# Fitting a nanobody to the helical face of HPr

How does a binder grip a surface where nonpolar side chains lie among charged ones? On the HPr family phosphocarrier protein from Caproiciproducens, a largely helical site mixes alanine, leucine, isoleucine, valine and methionine with arginine and lysine. Covering hydrocarbon is generally favorable, but taking water away from a charge is costly unless a partner compensates.

Target sequence: MVQVRVMDRNGLHARPASRIAGIALAHPGAVYLEKDGVRCNAKKVMEIMGFNFIYGDLVSVIAPGRSGDQVEKSIGSVIMSSEDH

Starting nanobody: QVQLVETGGGLVQAGGSLRLSCVASGGTSGIHAVGWFRQAPGKERDFVAGIAFYGGPTYYQDSVKGRFTISRDNAKNTVYLQMNSLKPEDTAVYYCKAYVLEAGPYSEFYEVWGRGTLVTVSS

All structures and binding outcomes here are computed, and none has been measured. Residues are numbered sequentially along each chain, without an antibody numbering scheme. Each step makes a substitution in the working design, the best predicted binder up to that point.

## S107I

What happens when Ser107, in the binder's CDR3 loop, becomes isoleucine? The variant is predicted to bind more tightly. Serine has no consistent partner, whereas isoleucine reaches target Met49, and binder Asp62 also settles against target Arg66. Pairing a branched hydrocarbon with nonpolar methionine plausibly accounts for the gain. S107I enters the working design.

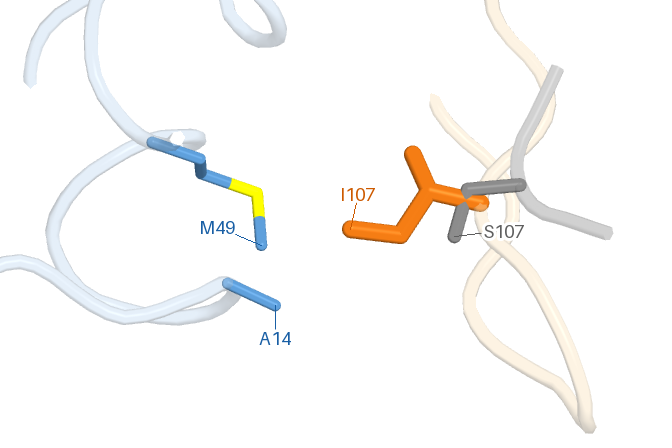
S107I, with the old side chain in gray, the new one in orange, and target Ala14 and Met49 in blue. Only one of the repeated predictions is pictured each time, with dashes for its possible hydrogen bonds; the description keeps to bonds found in a majority of the models.

## Y99S

How does serine fare in place of Tyr99 in the same binder loop? Computed binding goes down sharply. Tyrosine rests against target Leu25, and with serine the complex cannot be modelled reliably. A short, polar side chain probably cannot replace the ring's broad surface. Tyr99 stays.

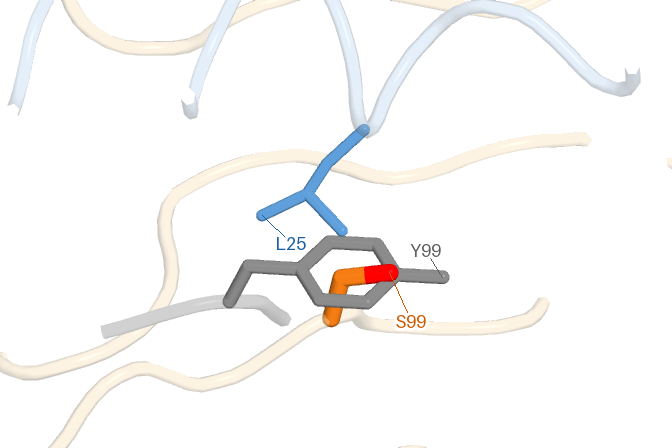
Y99S, shown with target Leu25.

## A52L

What does leucine do at the binder's Ala52, in CDR2? It makes a far poorer predicted binder. Alanine's methyl group sits against target Ile23, while the leucine variant finds no dependable placement. Both side chains are nonpolar, so the likely problem is lack of room. The alanine is kept.

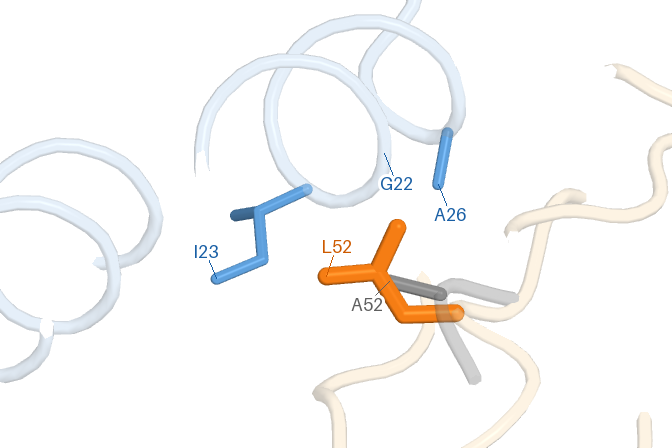
A52L laid onto the earlier design's pose, with target Gly22, Ile23 and Ala26.

## G55L

And if leucine replaces Gly55, further along the binder's CDR2? The modelled interface improves. Glycine makes no lasting contact, and leucine only grazes target Ser77. So light a touch hardly explains the gain, though leucine may cover some extra surface or restrict the loop's motion. G55L is carried forward with S107I.

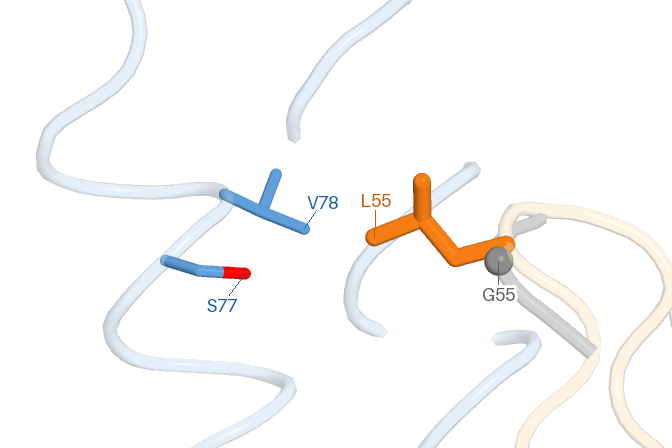
G55L, shown with target Ser77 and Val78.

## Y54Q

What follows from exchanging the binder's CDR2 Tyr54 for glutamine? Predicted binding is much weaker. Tyrosine lies against target Arg19 and Val78, and an aromatic ring suits both arginine's flat, charged end and valine's hydrocarbon. Flexible, polar glutamine presumably suits this pairing poorly, and no convincing bound arrangement emerges. The substitution is dropped.

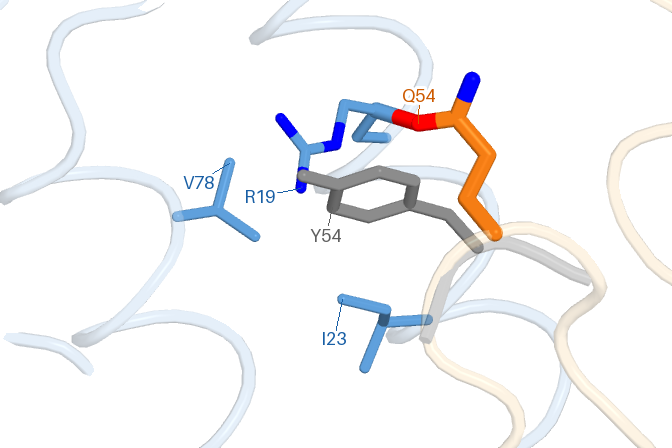
Y54Q, shown with target Arg19, Ile23 and Val78.

## E111G

What is the effect of reducing the binder's Glu111, in CDR3, to glycine? Computed binding goes up by a large margin. Neither residue steadily touches the target, but contacts shift elsewhere. Binder Pro57 now meets target Ser74, binder Tyr106 meets target Met46, and binder Glu108 meets target Lys44. Meanwhile, binder His32 and Leu101 leave target Ser18, and Leu101 also leaves target Val45.

Glycine's backbone freedom, or the removal of a charge, may let CDR3 settle differently. The working design becomes G55L/S107I/E111G.

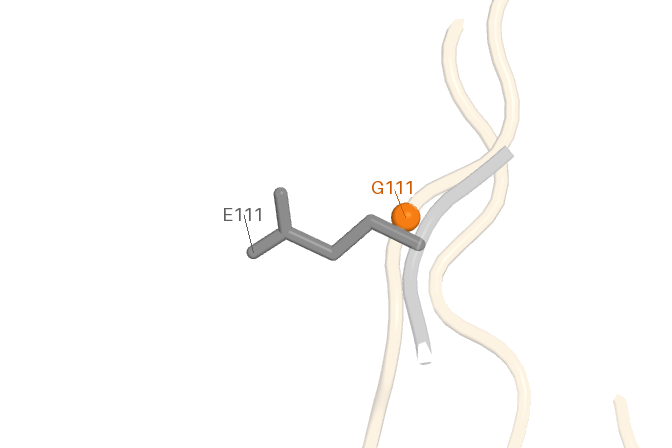
E111G, with no target residue close enough to be drawn.

## Y99V

How does nonpolar valine compare with the binder's Tyr99? The modelled interface deteriorates severely. Valine still touches target Leu25, although binder Pro57 loses its contact with target Ile23. Simply reaching the leucine seems insufficient: the larger ring may also set how the nanobody sits on the helix. The working design keeps tyrosine.

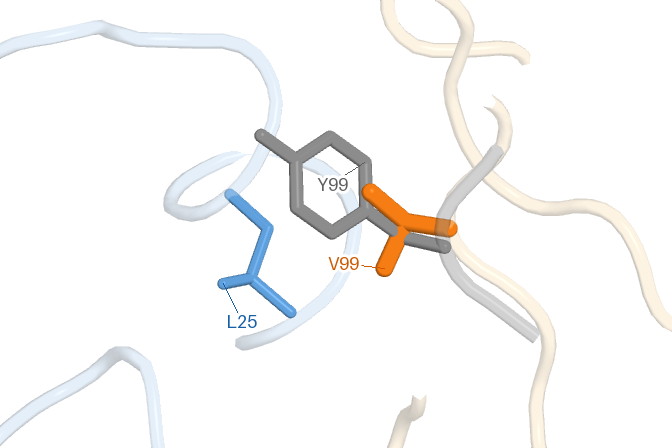
Y99V, shown with target Leu25.

## I51W

What comes of putting tryptophan at Ile51 in the binder's CDR2? This variant is predicted to bind far more weakly. Isoleucine only brushes target Ala26, yet tryptophan leaves the binding geometry unresolved. This position usually faces a nanobody's core, so the bulky ring may disturb the support beneath the loop. Ile51 remains.

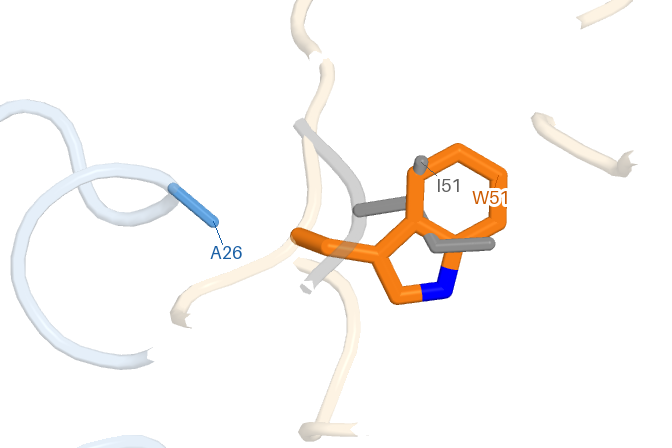
I51W laid onto the earlier design's pose, with target Ala26.

## Y106R

Where does arginine in place of the binder's CDR3 Tyr106 leave the design? Predicted binding is about the same. Tyrosine leans on target Met46, which arginine merely skims. That contact apparently contributes little, or its loss is offset in some unseen way. The substitution is not adopted.

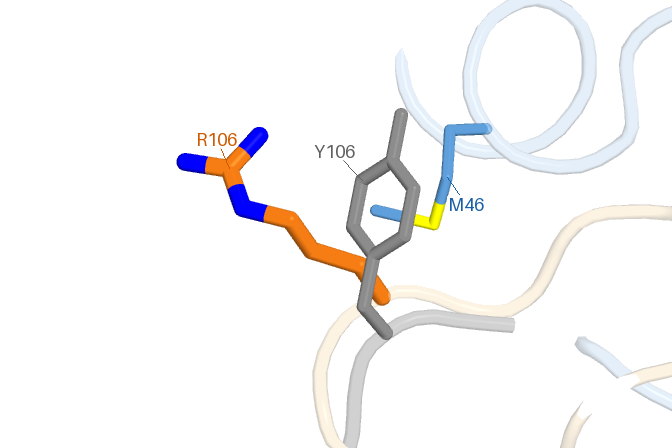
Y106R, shown with target Met46.

## Y54R

What about the same exchange at the binder's Tyr54? The result is a much poorer predicted binder. The ring's contacts with target Arg19 and Val78 give way to a positive charge close to Arg19, which suggests repulsion. Binder Glu108 also loses its contacts with target Lys44 and Val45, including a hydrogen bond to the Val45 backbone. New contacts from binder Tyr59 to target Pro28 and from binder Leu101 to target Ser18 do not compensate, and Tyr54 stays.

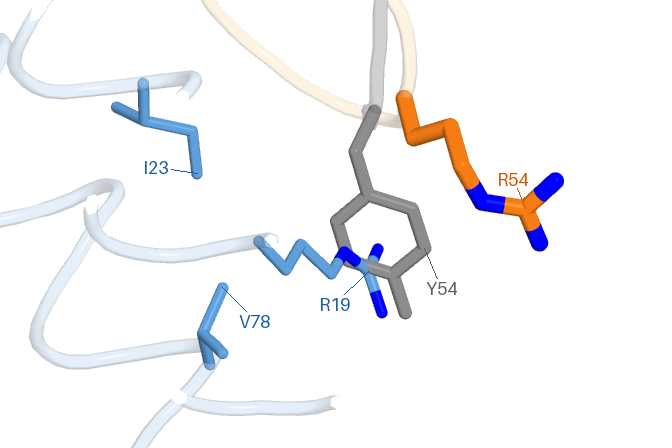
Y54R, shown with target Arg19, Ile23 and Val78.

## A52I

How does isoleucine serve at the binder's Ala52? Computed binding goes down steeply. Alanine fits against target Ile23, but isoleucine yields no trustworthy model of the complex. As with leucine, the likeliest reading is that this space is too small for a branched side chain. Ala52 is retained.

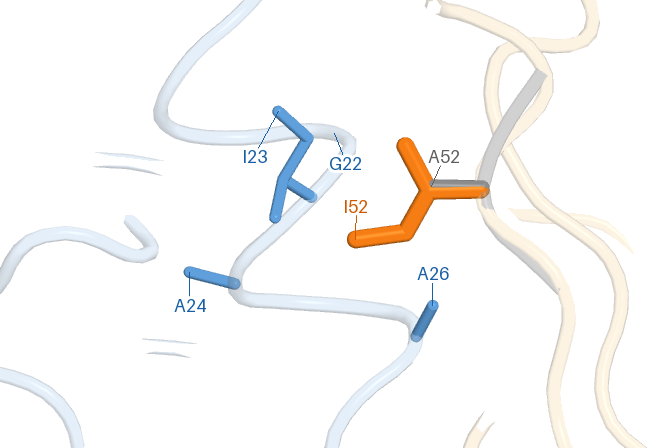
A52I laid onto the earlier design's pose, with target Gly22, Ile23, Ala24 and Ala26.

## Y106W

What happens when the binder's Tyr106 grows into tryptophan? The modelled interface scores much as before. Either ring lies against target Met46, and the extra aromatic surface brings no evident benefit. Taken with the arginine result, this suggests a tolerant position. The working design is unchanged.

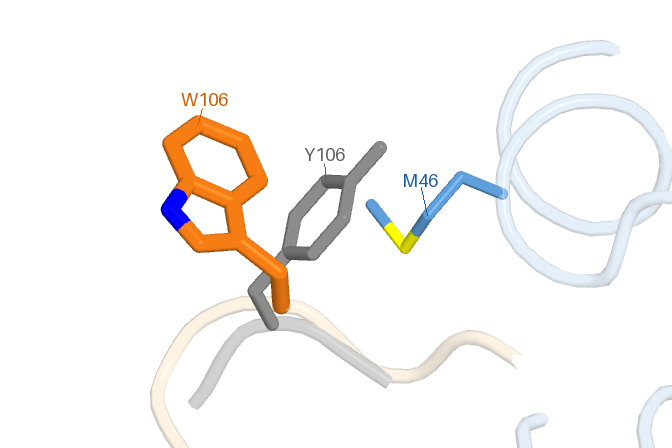
Y106W, shown with target Met46.

## Y99E

How does the design respond to glutamate at the binder's Tyr99? Predicted binding is far weaker. The ring that covers target Leu25 is gone, and the nanobody can no longer be placed with confidence. A carboxylate is a poor neighbor for leucine, but since serine and valine also fare badly, loss of the ring is the likely common cause. Tyrosine is kept.

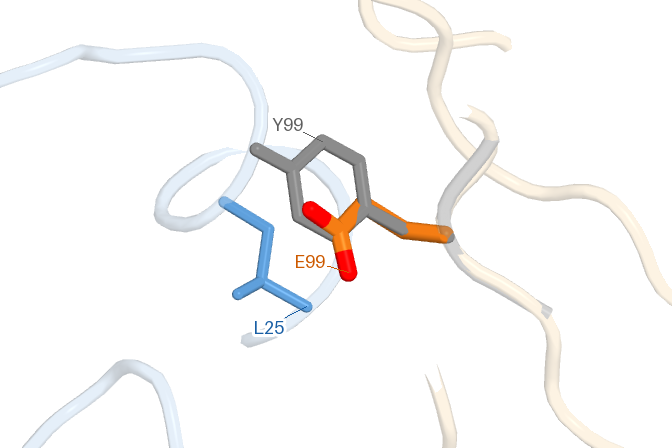
Y99E laid onto the earlier design's pose, with target Leu25.

## T58V

What if the binder's Thr58, in CDR2, trades its hydroxyl for a methyl group to become valine? Computed binding holds roughly level. Both residues form a backbone hydrogen bond with target Gln70, an interaction that needs no side-chain hydroxyl. That probably explains the tolerance, and Thr58 stays.

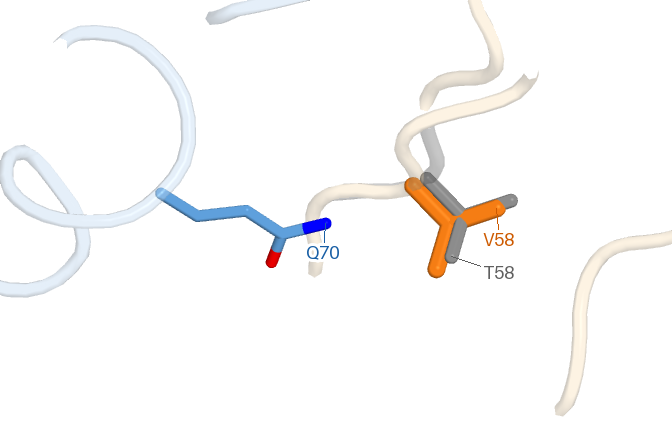
T58V, shown with target Gln70.

## Y54G

What does glycine do in place of the binder's Tyr54? The variant is predicted to bind more weakly. Contacts with target Arg19 and Val78 disappear, while binder Pro57 gains one with target Gln70. The setback is smaller than with glutamine or arginine, perhaps because an empty space costs less than an ill-matched polar group. The ring is retained.

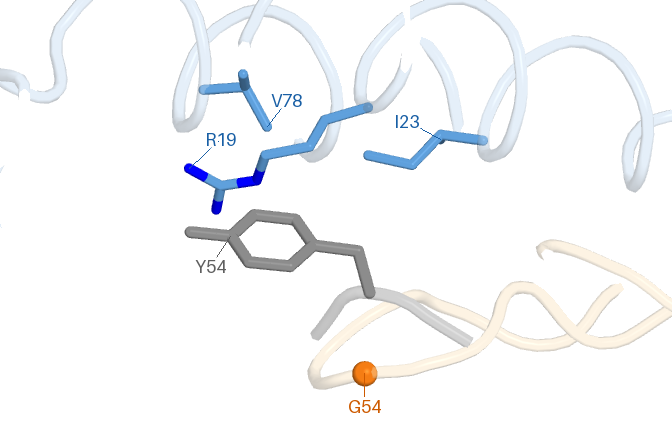
Y54G, shown with target Arg19, Ile23 and Val78.

## A33L

How does leucine fare at Ala33, in the binder's CDR1? The modelled interface deteriorates greatly. The alanine nestles against target Ala26, and with leucine no credible complex is found. Contact between alanines implies closely spaced backbones, which a longer side chain would probably force apart. The substitution is set aside.

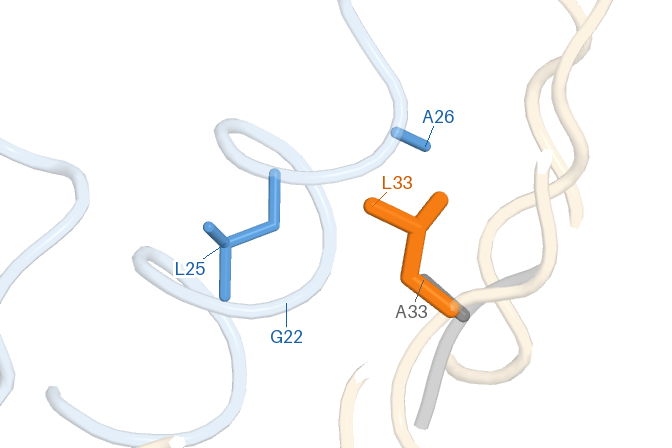
A33L laid onto the earlier design's pose, with target Gly22, Leu25 and Ala26.

## T58S

What if the binder's Thr58 sheds its methyl group to become serine? Predicted binding is essentially unchanged. The backbone hydrogen bond with target Gln70 persists, as it does with valine, suggesting that the main chain matters most here. The working design keeps threonine.

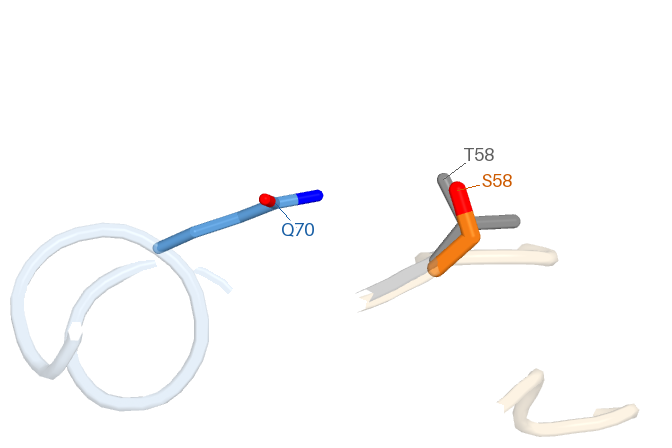
T58S, shown with target Gln70.

## What this target wants from a binder

The best design overall is G55L/S107I/E111G, which has a confidently modelled interface and is predicted to bind far more tightly than the starting nanobody.

Final sequence: QVQLVETGGGLVQAGGSLRLSCVASGGTSGIHAVGWFRQAPGKERDFVAGIAFYLGPTYYQDSVKGRFTISRDNAKNTVYLQMNSLKPEDTAVYYCKAYVLEAGPYIEFYGVWGRGTLVTVSS

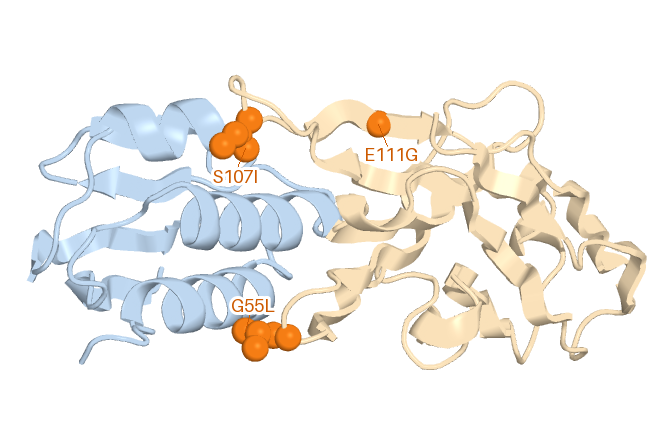
The whole final complex, with the target in pale blue, the binder in pale orange, and side chains that differ from the start as orange spheres.

The predictions favor small side chains where the proteins seem to approach closely: binder Ala33 against target Ala26, and binder Ala52 against target Ile23. They favor aromatic rings at binder Tyr99, over target Leu25, and at binder Tyr54, against target Arg19 and Val78. Binder Phe47, Tyr59 and Phe109 add further aromatic contacts, though no step tests them.

In the final model, the binder's CDR3 also covers the target's Lys44 to Met46 stretch. Nonpolar binder Ile107 now rests on target Val45, whose backbone forms a hydrogen bond with binder Glu108. Leucine at binder position 55 and glycine at 111 are favored despite little or no direct contact, possibly through loop shape, while binder positions 58 and 106 tolerate the alternatives tried.

On the binder, the predictions argue against added bulk at 33, 51 or 52, against giving up the ring at 54 or 99, and against a positive charge facing target Arg19.